Recognition of a protein-tyrosine-phosphatase by a three-helix minibinder

The surface at issue on this protein-tyrosine-phosphatase ran across several loops and two helical stretches. The loops offered serine and threonine hydroxyls, backbone groups and tyrosine rings, while the helices presented a tryptophan, a phenylalanine and aliphatic side chains among acidic neighbors. An 87-residue minibinder was edited against it in steps, each applied to the best design so far, called the current lead. All structures and binding outcomes here were computed predictions, and none was measured in an experiment.

Target sequence: MVYRLLFVCLGNICRSPAAENIMNHLIKEANLEEQIICDSAGTSSYHIGAAPDRRMKSAALSRGIEFRGRARQFDWFDFKQFDLILAMDQENYQNILVLDSQGVYKNKVRLICEFMTQHHEKQILDPYYGGRAGFDKVIDLLLDACGGLLEEIRQNHLYF

Starting binder sequence: DDVYARIRAQRGIDVRELPPREQRLFILIVRLQMIFERALHETIEEMRAAGDDDPADEHPAERLFARAHMRAQAELVDTFNRLFPNQ

Predicted starting complex, target first:
Amino acid sequence: MVYRLLFVCLGNICRSPAAENIMNHLIKEANLEEQIICDSAGTSSYHIGAAPDRRMKSAALSRGIEFRGRARQFDWFDFKQFDLILAMDQENYQNILVLDSQGVYKNKVRLICEFMTQHHEKQILDPYYGGRAGFDKVIDLLLDACGGLLEEIRQNHLYF
Amino acid sequence: DDVYARIRAQRGIDVRELPPREQRLFILIVRLQMIFERALHETIEEMRAAGDDDPADEHPAERLFARAHMRAQAELVDTFNRLFPNQ
Repeated sequence: MVYRLLFVCLGNICRSPAAENIMNHLIKEANLEEQIICDSAGTSSYHIGAAPDRRMKSAALSRGIEFRGRARQFDWFDFKQFDLILAMDQENYQNILVLDSQGVYKNKVRLICEFMTQHHEKQILDPYYGGRAGFDKVIDLLLDACGGLLEEIRQNHLYF
Repeated sequence: DDVYARIRAQRGIDVRELPPREQRLFILIVRLQMIFERALHETIEEMRAAGDDDPADEHPAERLFARAHMRAQAELVDTFNRLFPNQ
């Protein structure tokens, strides 16, 4: 069985592509590519089809992390396709729950900061209008959170 | 009933002459604008009632439309399921 993750932010050009590609990097290092698949999406339609933000790509590349994909919008069918949906901030979280009008998928939706073990931030804030330090901060938080997420999945959702 | 009269007045098409599945699809298409307009209005009223008119908001239009779109898609899915039940 394959465990399926979806990372969600507003535009799907900064935070959620970073989370996806960081998680793919960690999955590859753990030799879990056949057990865990991840993707990303945005709650907004403004950037559909766009490549990831060049500044975010640069910050990730400086850490040896490849960046791929194109922006897409989160939709209803994602609830059925993914086992866990990870929101970057509270606004992303609320927008996902608004789409789930009957509340049947609420247990699939979590804030990614819940999985951090080395940081205390409750949200990964949008770096779009910040300088390079904002993009580097996002990478640091996501490395922590995705590391904790991978460990949770290995312990609780994979069979050996 | 009212939806058939509205379609005929706006589009010049008598939807009742279409096969039943096409009738339901046409009704859904005509309702798309109303679904989005309601969702947008409800989102604006929600923000006003909560006092969310924060001038420090960095993405006011994008956040409004993102929330409204999620609300509209939820109503669209519900409407589709009523018009095209899985039985």

The first step, R6F/E37Q/D52N, was predicted to improve binding and became the current lead. The starting design could not be placed reliably on the target. The edits removed a charge each from helix 1, helix 2 and a loop, yet none of the new residues held a consistent contact, so the contacts did not explain the gain.

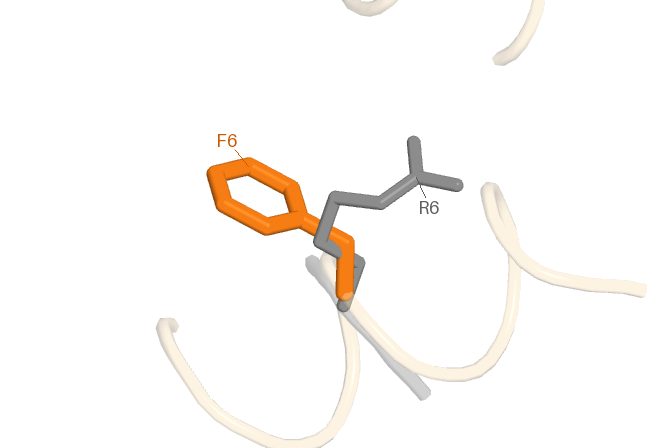
The R6F edit, with the old side chain gray and the new one orange; target residues, blue in close-ups, are too distant to appear here. Only one of the repeated predictions is pictured each time, with dashes for its possible hydrogen bonds; a bond that most other predictions lack is treated as absent in the text.

E62Q/A66L/H69G, all in helix 3, was computed to be strongly unfavorable and was dropped. In the current lead, binder Glu62 lay against target Leu10, Ser44 and Tyr46 and hydrogen-bonded to that serine. Binder Ala66 rested on target Thr43 and Ser44, and binder His69 hydrogen-bonded to target Gln73. The variant had no reliable placement. Leucine may have crowded a site suited to a methyl group, and glycine may have loosened the helix, but the three effects could not be separated.

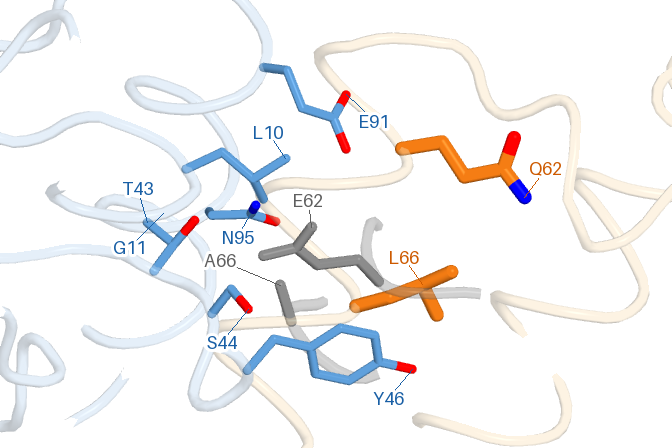
E62Q and A66L, overlaid on the earlier pose, with target Leu10, Thr43, Ser44, Tyr46 and their neighbors.

With V30A/N81M the design was expected to be a much stronger binder, and both edits were kept. Position 30 in helix 2 made no lasting contact in either form. In helix 3, however, Met81 reached target Trp76, which the asparagine had not engaged. A flexible, nonpolar methionine suits an indole ring and plausibly contributed. Elsewhere, binder Phe6 and Gln10 settled against target Ile48, with the glutamine also meeting target Arg72, while binder His59 left target Tyr128 and binder Met70 left target Thr43.

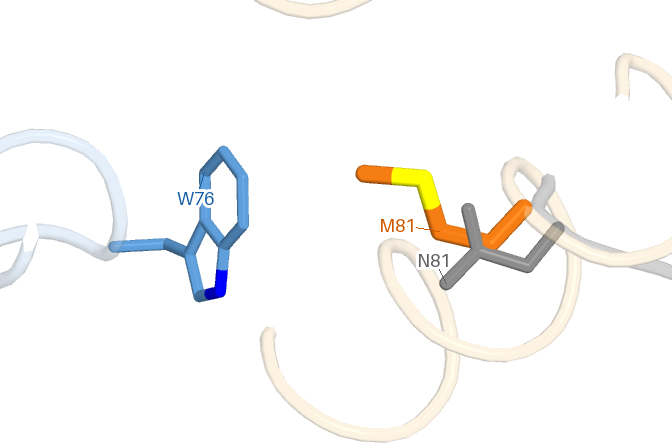
N81M beside target Trp76.

F26R/P60E was computed to be favorable and became the current lead. Arg26 in helix 2 lay against target Phe77, as the phenylalanine had, and position 60 in helix 3 had no regular partner before or after. Removing a proline may have steadied that helix, although the contacts themselves offered no explanation.

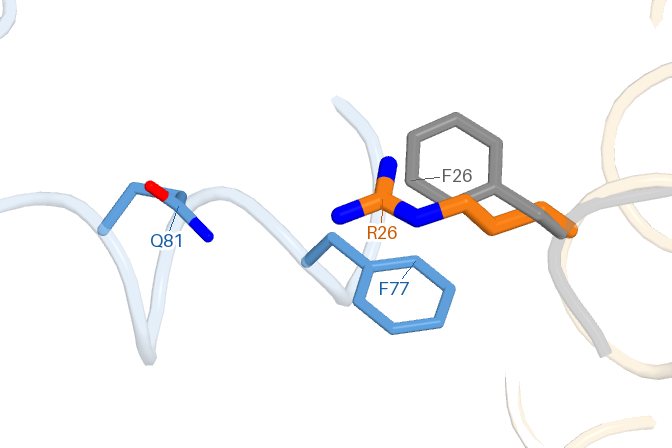
F26R with target Phe77 and Gln81.

The next step, Q33Y/A74K, was predicted to impair binding and was set aside. In helix 2, Tyr33 kept the glutamine's contact with target Gln73, reached target Ser45 and hydrogen-bonded to the backbone of target Phe74. In helix 3, Lys74 kept the alanine's contact with target Leu99 and extended to target Ser101. The cost of fitting a bulky ring, or of placing a charge beside leucine, perhaps outweighed these additions.

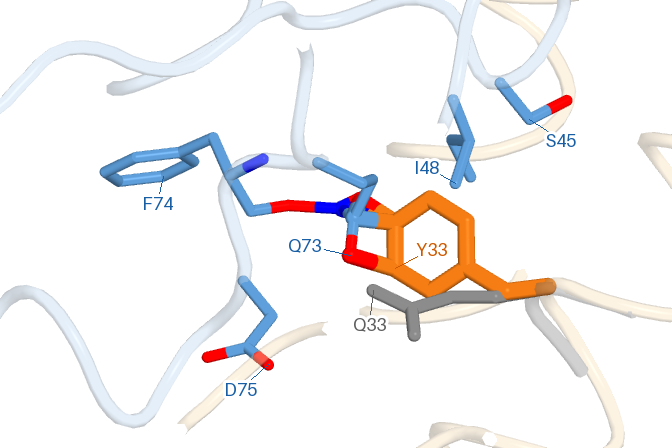
Q33Y among target Ser45, Ile48, Gln73, Phe74 and Asp75.

L40A/A74V left predicted binding about the same, so the current lead stood. Shortening Leu40 in helix 2 nearly removed its contact with target Tyr46, while Val74 touched target Ser101 as well as Leu99. Binder Gln33 and Gln37 gained hydrogen bonds to target Gln73 and the Ile48 backbone, respectively. Either the leucine mattered little or these gains offset its loss.

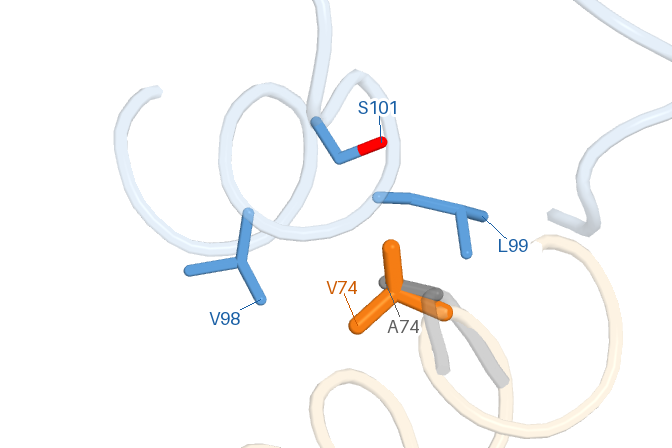
A74V with target Val98, Leu99 and Ser101.

F6L/Q37Y was computed to be neutral and was not kept. Leu6 in helix 1 only grazed target Ile48, on which the phenylalanine had rested, but Tyr37 in helix 2 now reached that residue. The tyrosine gave up the glutamine's hydrogen bond to the backbone of target Ser45, while the bond from its own backbone to that serine survived. A main-chain interaction can outlast a change of side chain, which may explain the tolerance.

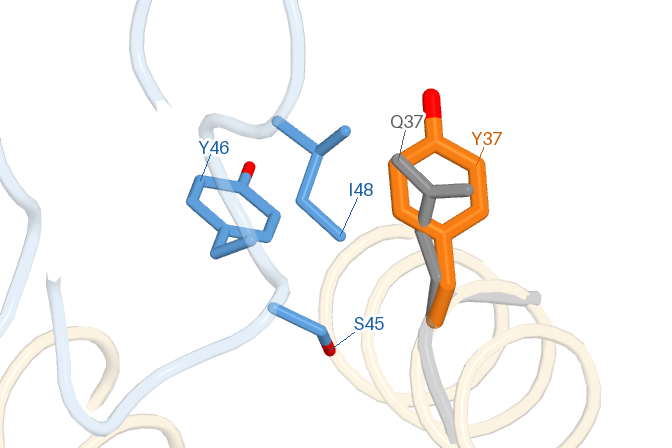
Q37Y with target Ser45, Tyr46 and Ile48.

After P55E/R67E, both in helix 3, the design was expected to bind about as well as before, and the current lead was retained. Like the proline, Glu55 lay against target Tyr129 and hydrogen-bonded to it through the binder's backbone. Position 67 only brushed target Asn95 with either charge, suggesting that little depended on it.

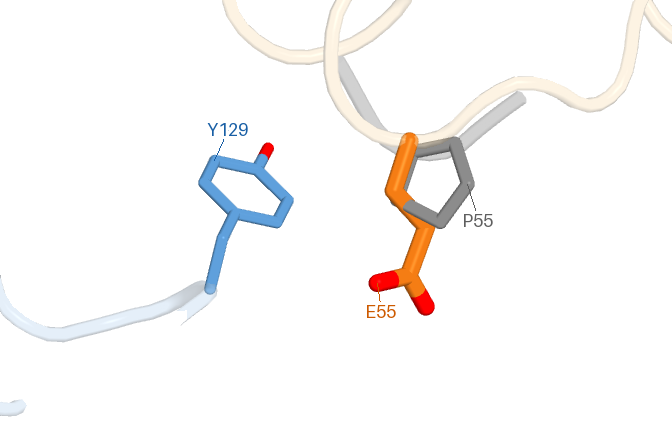
P55E beside target Tyr129.

I29V/I44T/Q73R was predicted to impair binding severely and was discarded. In helix 2, Ile29 had covered target Asp75 and Phe77, and Ile44 had met target Tyr46; their smaller replacements held none of these contacts. Binder Gln73 in helix 3 had touched target Asp75 and Leu99 and hydrogen-bonded to the backbone of target Trp76. Arginine bonded to the backbone of target Phe74 instead and formed a salt bridge with Asp75, leaving Leu99 behind. The new ion pair apparently could not make up for the lost nonpolar fit.

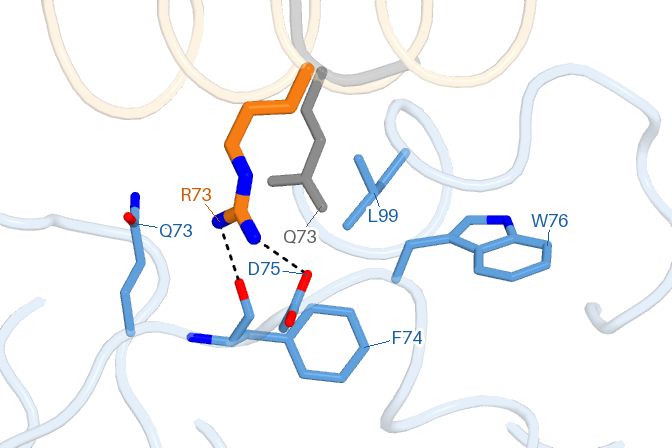
Binder Q73R among target Gln73, Phe74, Asp75, Trp76 and Leu99.

Q33T/R63K made no appreciable difference to computed binding and was not carried forward. Thr33 in helix 2 preserved the contact with target Gln73. Lys63 in helix 3 stayed against target Leu10 but lost the arginine's salt bridge to target Glu91. Binder Arg67, one helical turn away, took up that pairing and probably compensated.

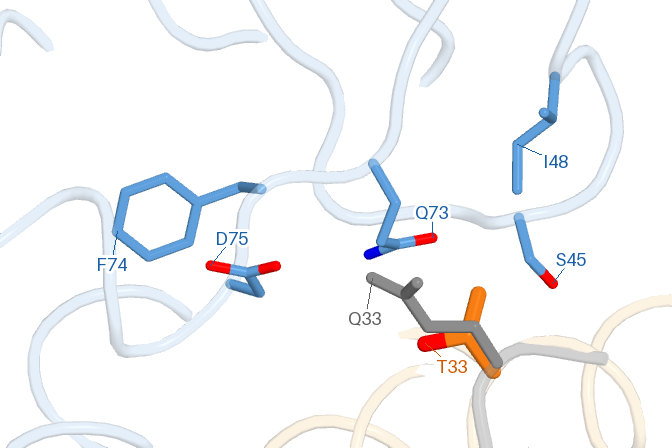
Q33T with target Ser45, Ile48, Gln73, Phe74 and Asp75.

For R26L/R67A/D78E, predicted binding was essentially unchanged, and the current lead remained. Leu26 lay on target Phe77 as arginine had, implying that this contact needed no positive charge. Position 67 stayed at the fringe of target Asn95. Further along helix 3, binder Asp78 had hydrogen-bonded to target Ser101, whereas the longer glutamate merely skimmed target Ser101 and Gln102. That bond seemed dispensable, though a new one from binder Gln33 to target Gln73 may have masked its loss.

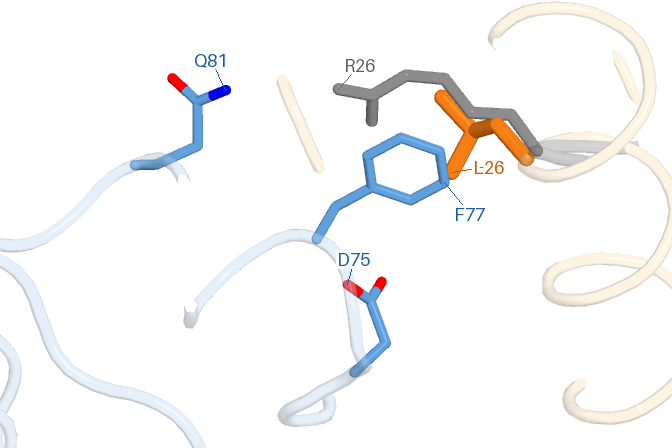
R26L with target Asp75, Phe77 and Gln81.

Q10R/Q37H/R63K was computed to be neither favorable nor unfavorable and was not adopted. Arg10 in helix 1 still touched target Ile48 and Arg72 but lacked the glutamine's hydrogen bond to the backbone of target Gln73. His37, a polar side chain like glutamine, preserved both hydrogen bonds with target Ser45. With lysine at binder position 63, the salt bridge to target Glu91 again passed to binder Arg67.

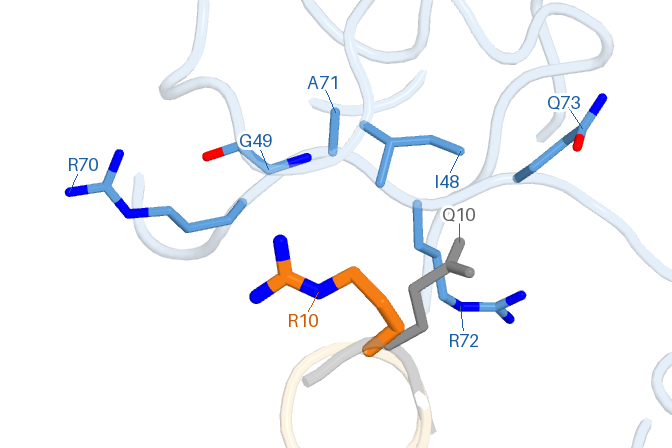
Q10R with target Ile48, Arg72, Gln73 and their neighbors.

The L25E/Q33E/I44M variant was expected to be a far weaker binder and was rejected. All three edits lay in helix 2. Leu25 had spanned target Trp76 and Phe77, but glutamate kept only the phenylalanine. Binder Glu33 lost hold of target Gln73, and Met44 did not reproduce the isoleucine's contact with target Tyr46. Two new carboxylates near an aromatic patch flanked by aspartates were plausibly costly, although no edit was tested alone.

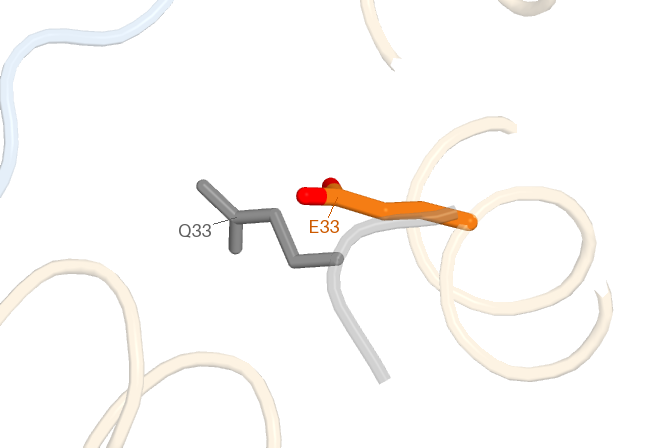
Q33E, with the earlier binder overlaid on the new pose and no target residue near enough to show.

R26W/I29Y, also in helix 2, was computed to be unfavorable and was not retained. Trp26 maintained the contact with target Phe77, but Tyr29 touched only target Asp75, where isoleucine had touched both. Binder Glu22 also lost its contact with Phe77. Two large rings may have fitted around this phenylalanine less well than the side chains they replaced.

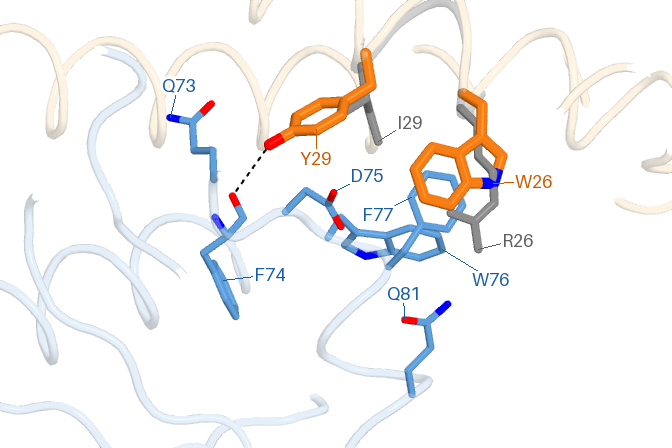
I29Y and R26W with target Asp75, Trp76, Phe77 and nearby residues.

Q37F/A66F/Q73W was predicted to impair binding greatly, leaving the current lead in place. Binder Phe37 touched target Ser45 and Ile48 but made neither hydrogen bond to the serine. Binder Phe66 kept target Thr43 and traded Ser44 for Asn95. Binder Trp73 spread onto target Gln73 and Phe74 while losing the bond to the Trp76 backbone. The broader aromatic contact seemed a poor exchange for close polar pairing, and the added bulk may explain why binder Met70 and Arg71 parted from target Asn95 and Val98.

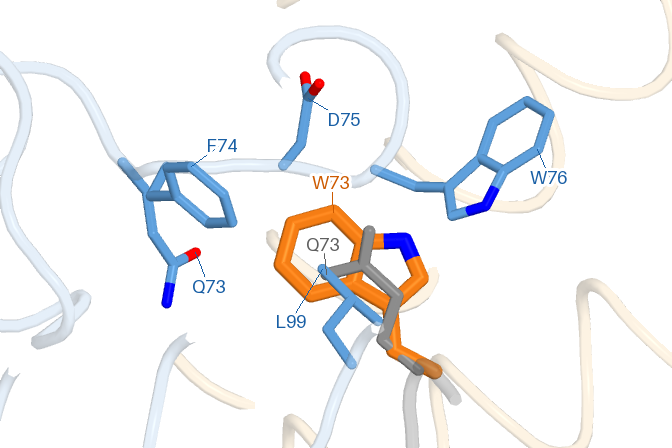
Binder Q73W among target Gln73, Phe74, Asp75, Trp76 and Leu99.

Q10I/L40I/R63L gave a design expected to bind much like the current lead, which it did not replace. Ile10 lost the glutamine's hydrogen bond and scarcely reached target Ile48 and Arg72, whereas Ile40 took the leucine's place against target Tyr46. Leu63 kept the contact with target Leu10, and binder Arg67 once more paired with target Glu91. A hydrocarbon chain thus appeared sufficient at position 63 when a neighbor supplied the charge.

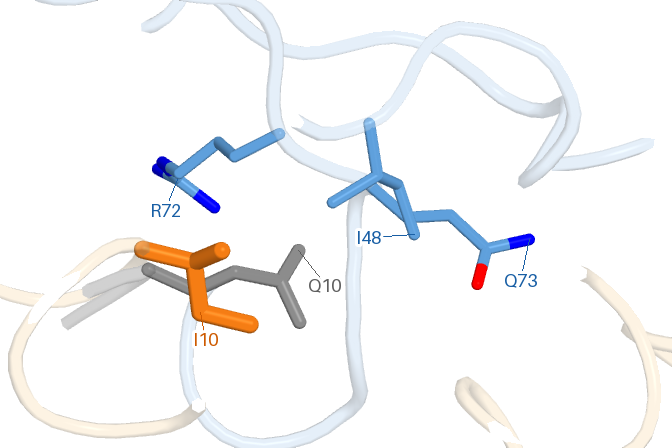
Q10I with target Ile48, Arg72 and Gln73.

R11Q/P55E was computed to have little effect on binding and was not taken up. Arg11 in helix 1 had formed salt bridges with target Asp75 and Asp78 while sitting near the like charge of target Arg72. Glutamine simply hydrogen-bonded to Asp75, so lost attraction and relieved repulsion may have canceled. Binder Glu55 again preserved the proline's interactions with target Tyr129.

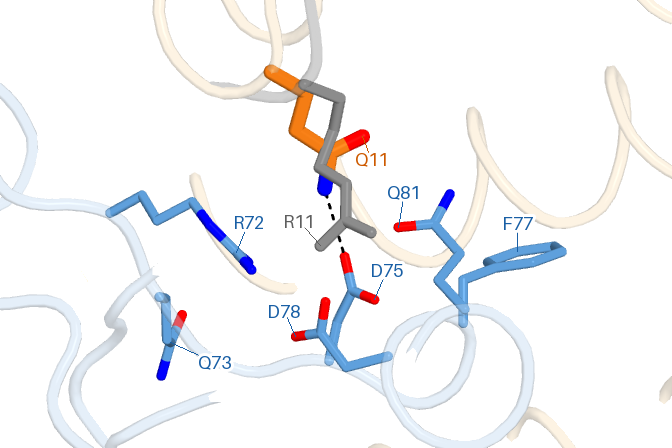
R11Q with target Arg72, Asp75, Asp78 and their neighbors.

The best design overall was the one reached at the fourth step, carrying R6F/F26R/V30A/E37Q/D52N/P60E/N81M. It was predicted to bind far better than the starting design, with a confidently modeled interface.

Final binder sequence: DDVYAFIRAQRGIDVRELPPREQRLRILIARLQMIFQRALHETIEEMRAAGNDDPADEHEAERLFARAHMRAQAELVDTFMRLFPNQ

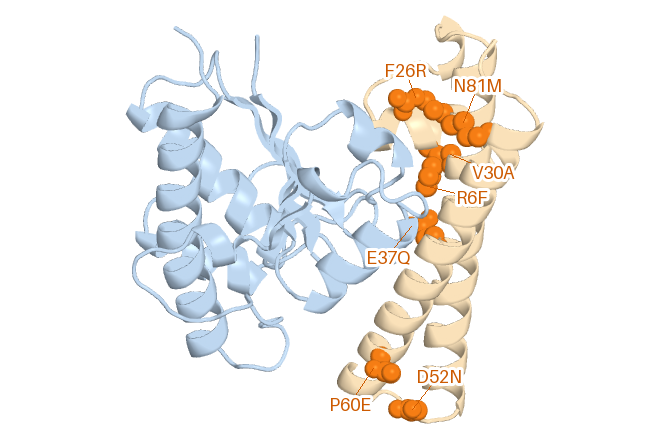
The whole final complex, with the target pale blue, the binder pale orange and the side chains that differ from the start as orange spheres.

The predictions favored an interface carried mainly by helices 2 and 3, with medium-sized nonpolar side chains on the target's aromatic rings: binder Leu25, Ile29 and Met81 around target Trp76 and Phe77, and binder Ile44 on target Tyr46. Between these patches they favored a close, largely polar fit, with binder Glu62 and a small Ala66 at target Ser44, binder His69 at target Gln73, binder Gln73 at the backbone of target Trp76, and a residue at binder position 37 that preserved hydrogen bonding to target Ser45. Because edits always came in groups, these assignments remained inferences.

Binder positions 6, 10, 11, 40, 55, 63, 67 and 78 tolerated the replacements tried on the best design. The predictions disfavored combinations that put bulk at position 66 or 73, replaced isoleucine at 29 or 44, introduced acids at 25 and 33, or paired tyrosine at 33 with lysine at 74, even when the new side chains touched more of the target.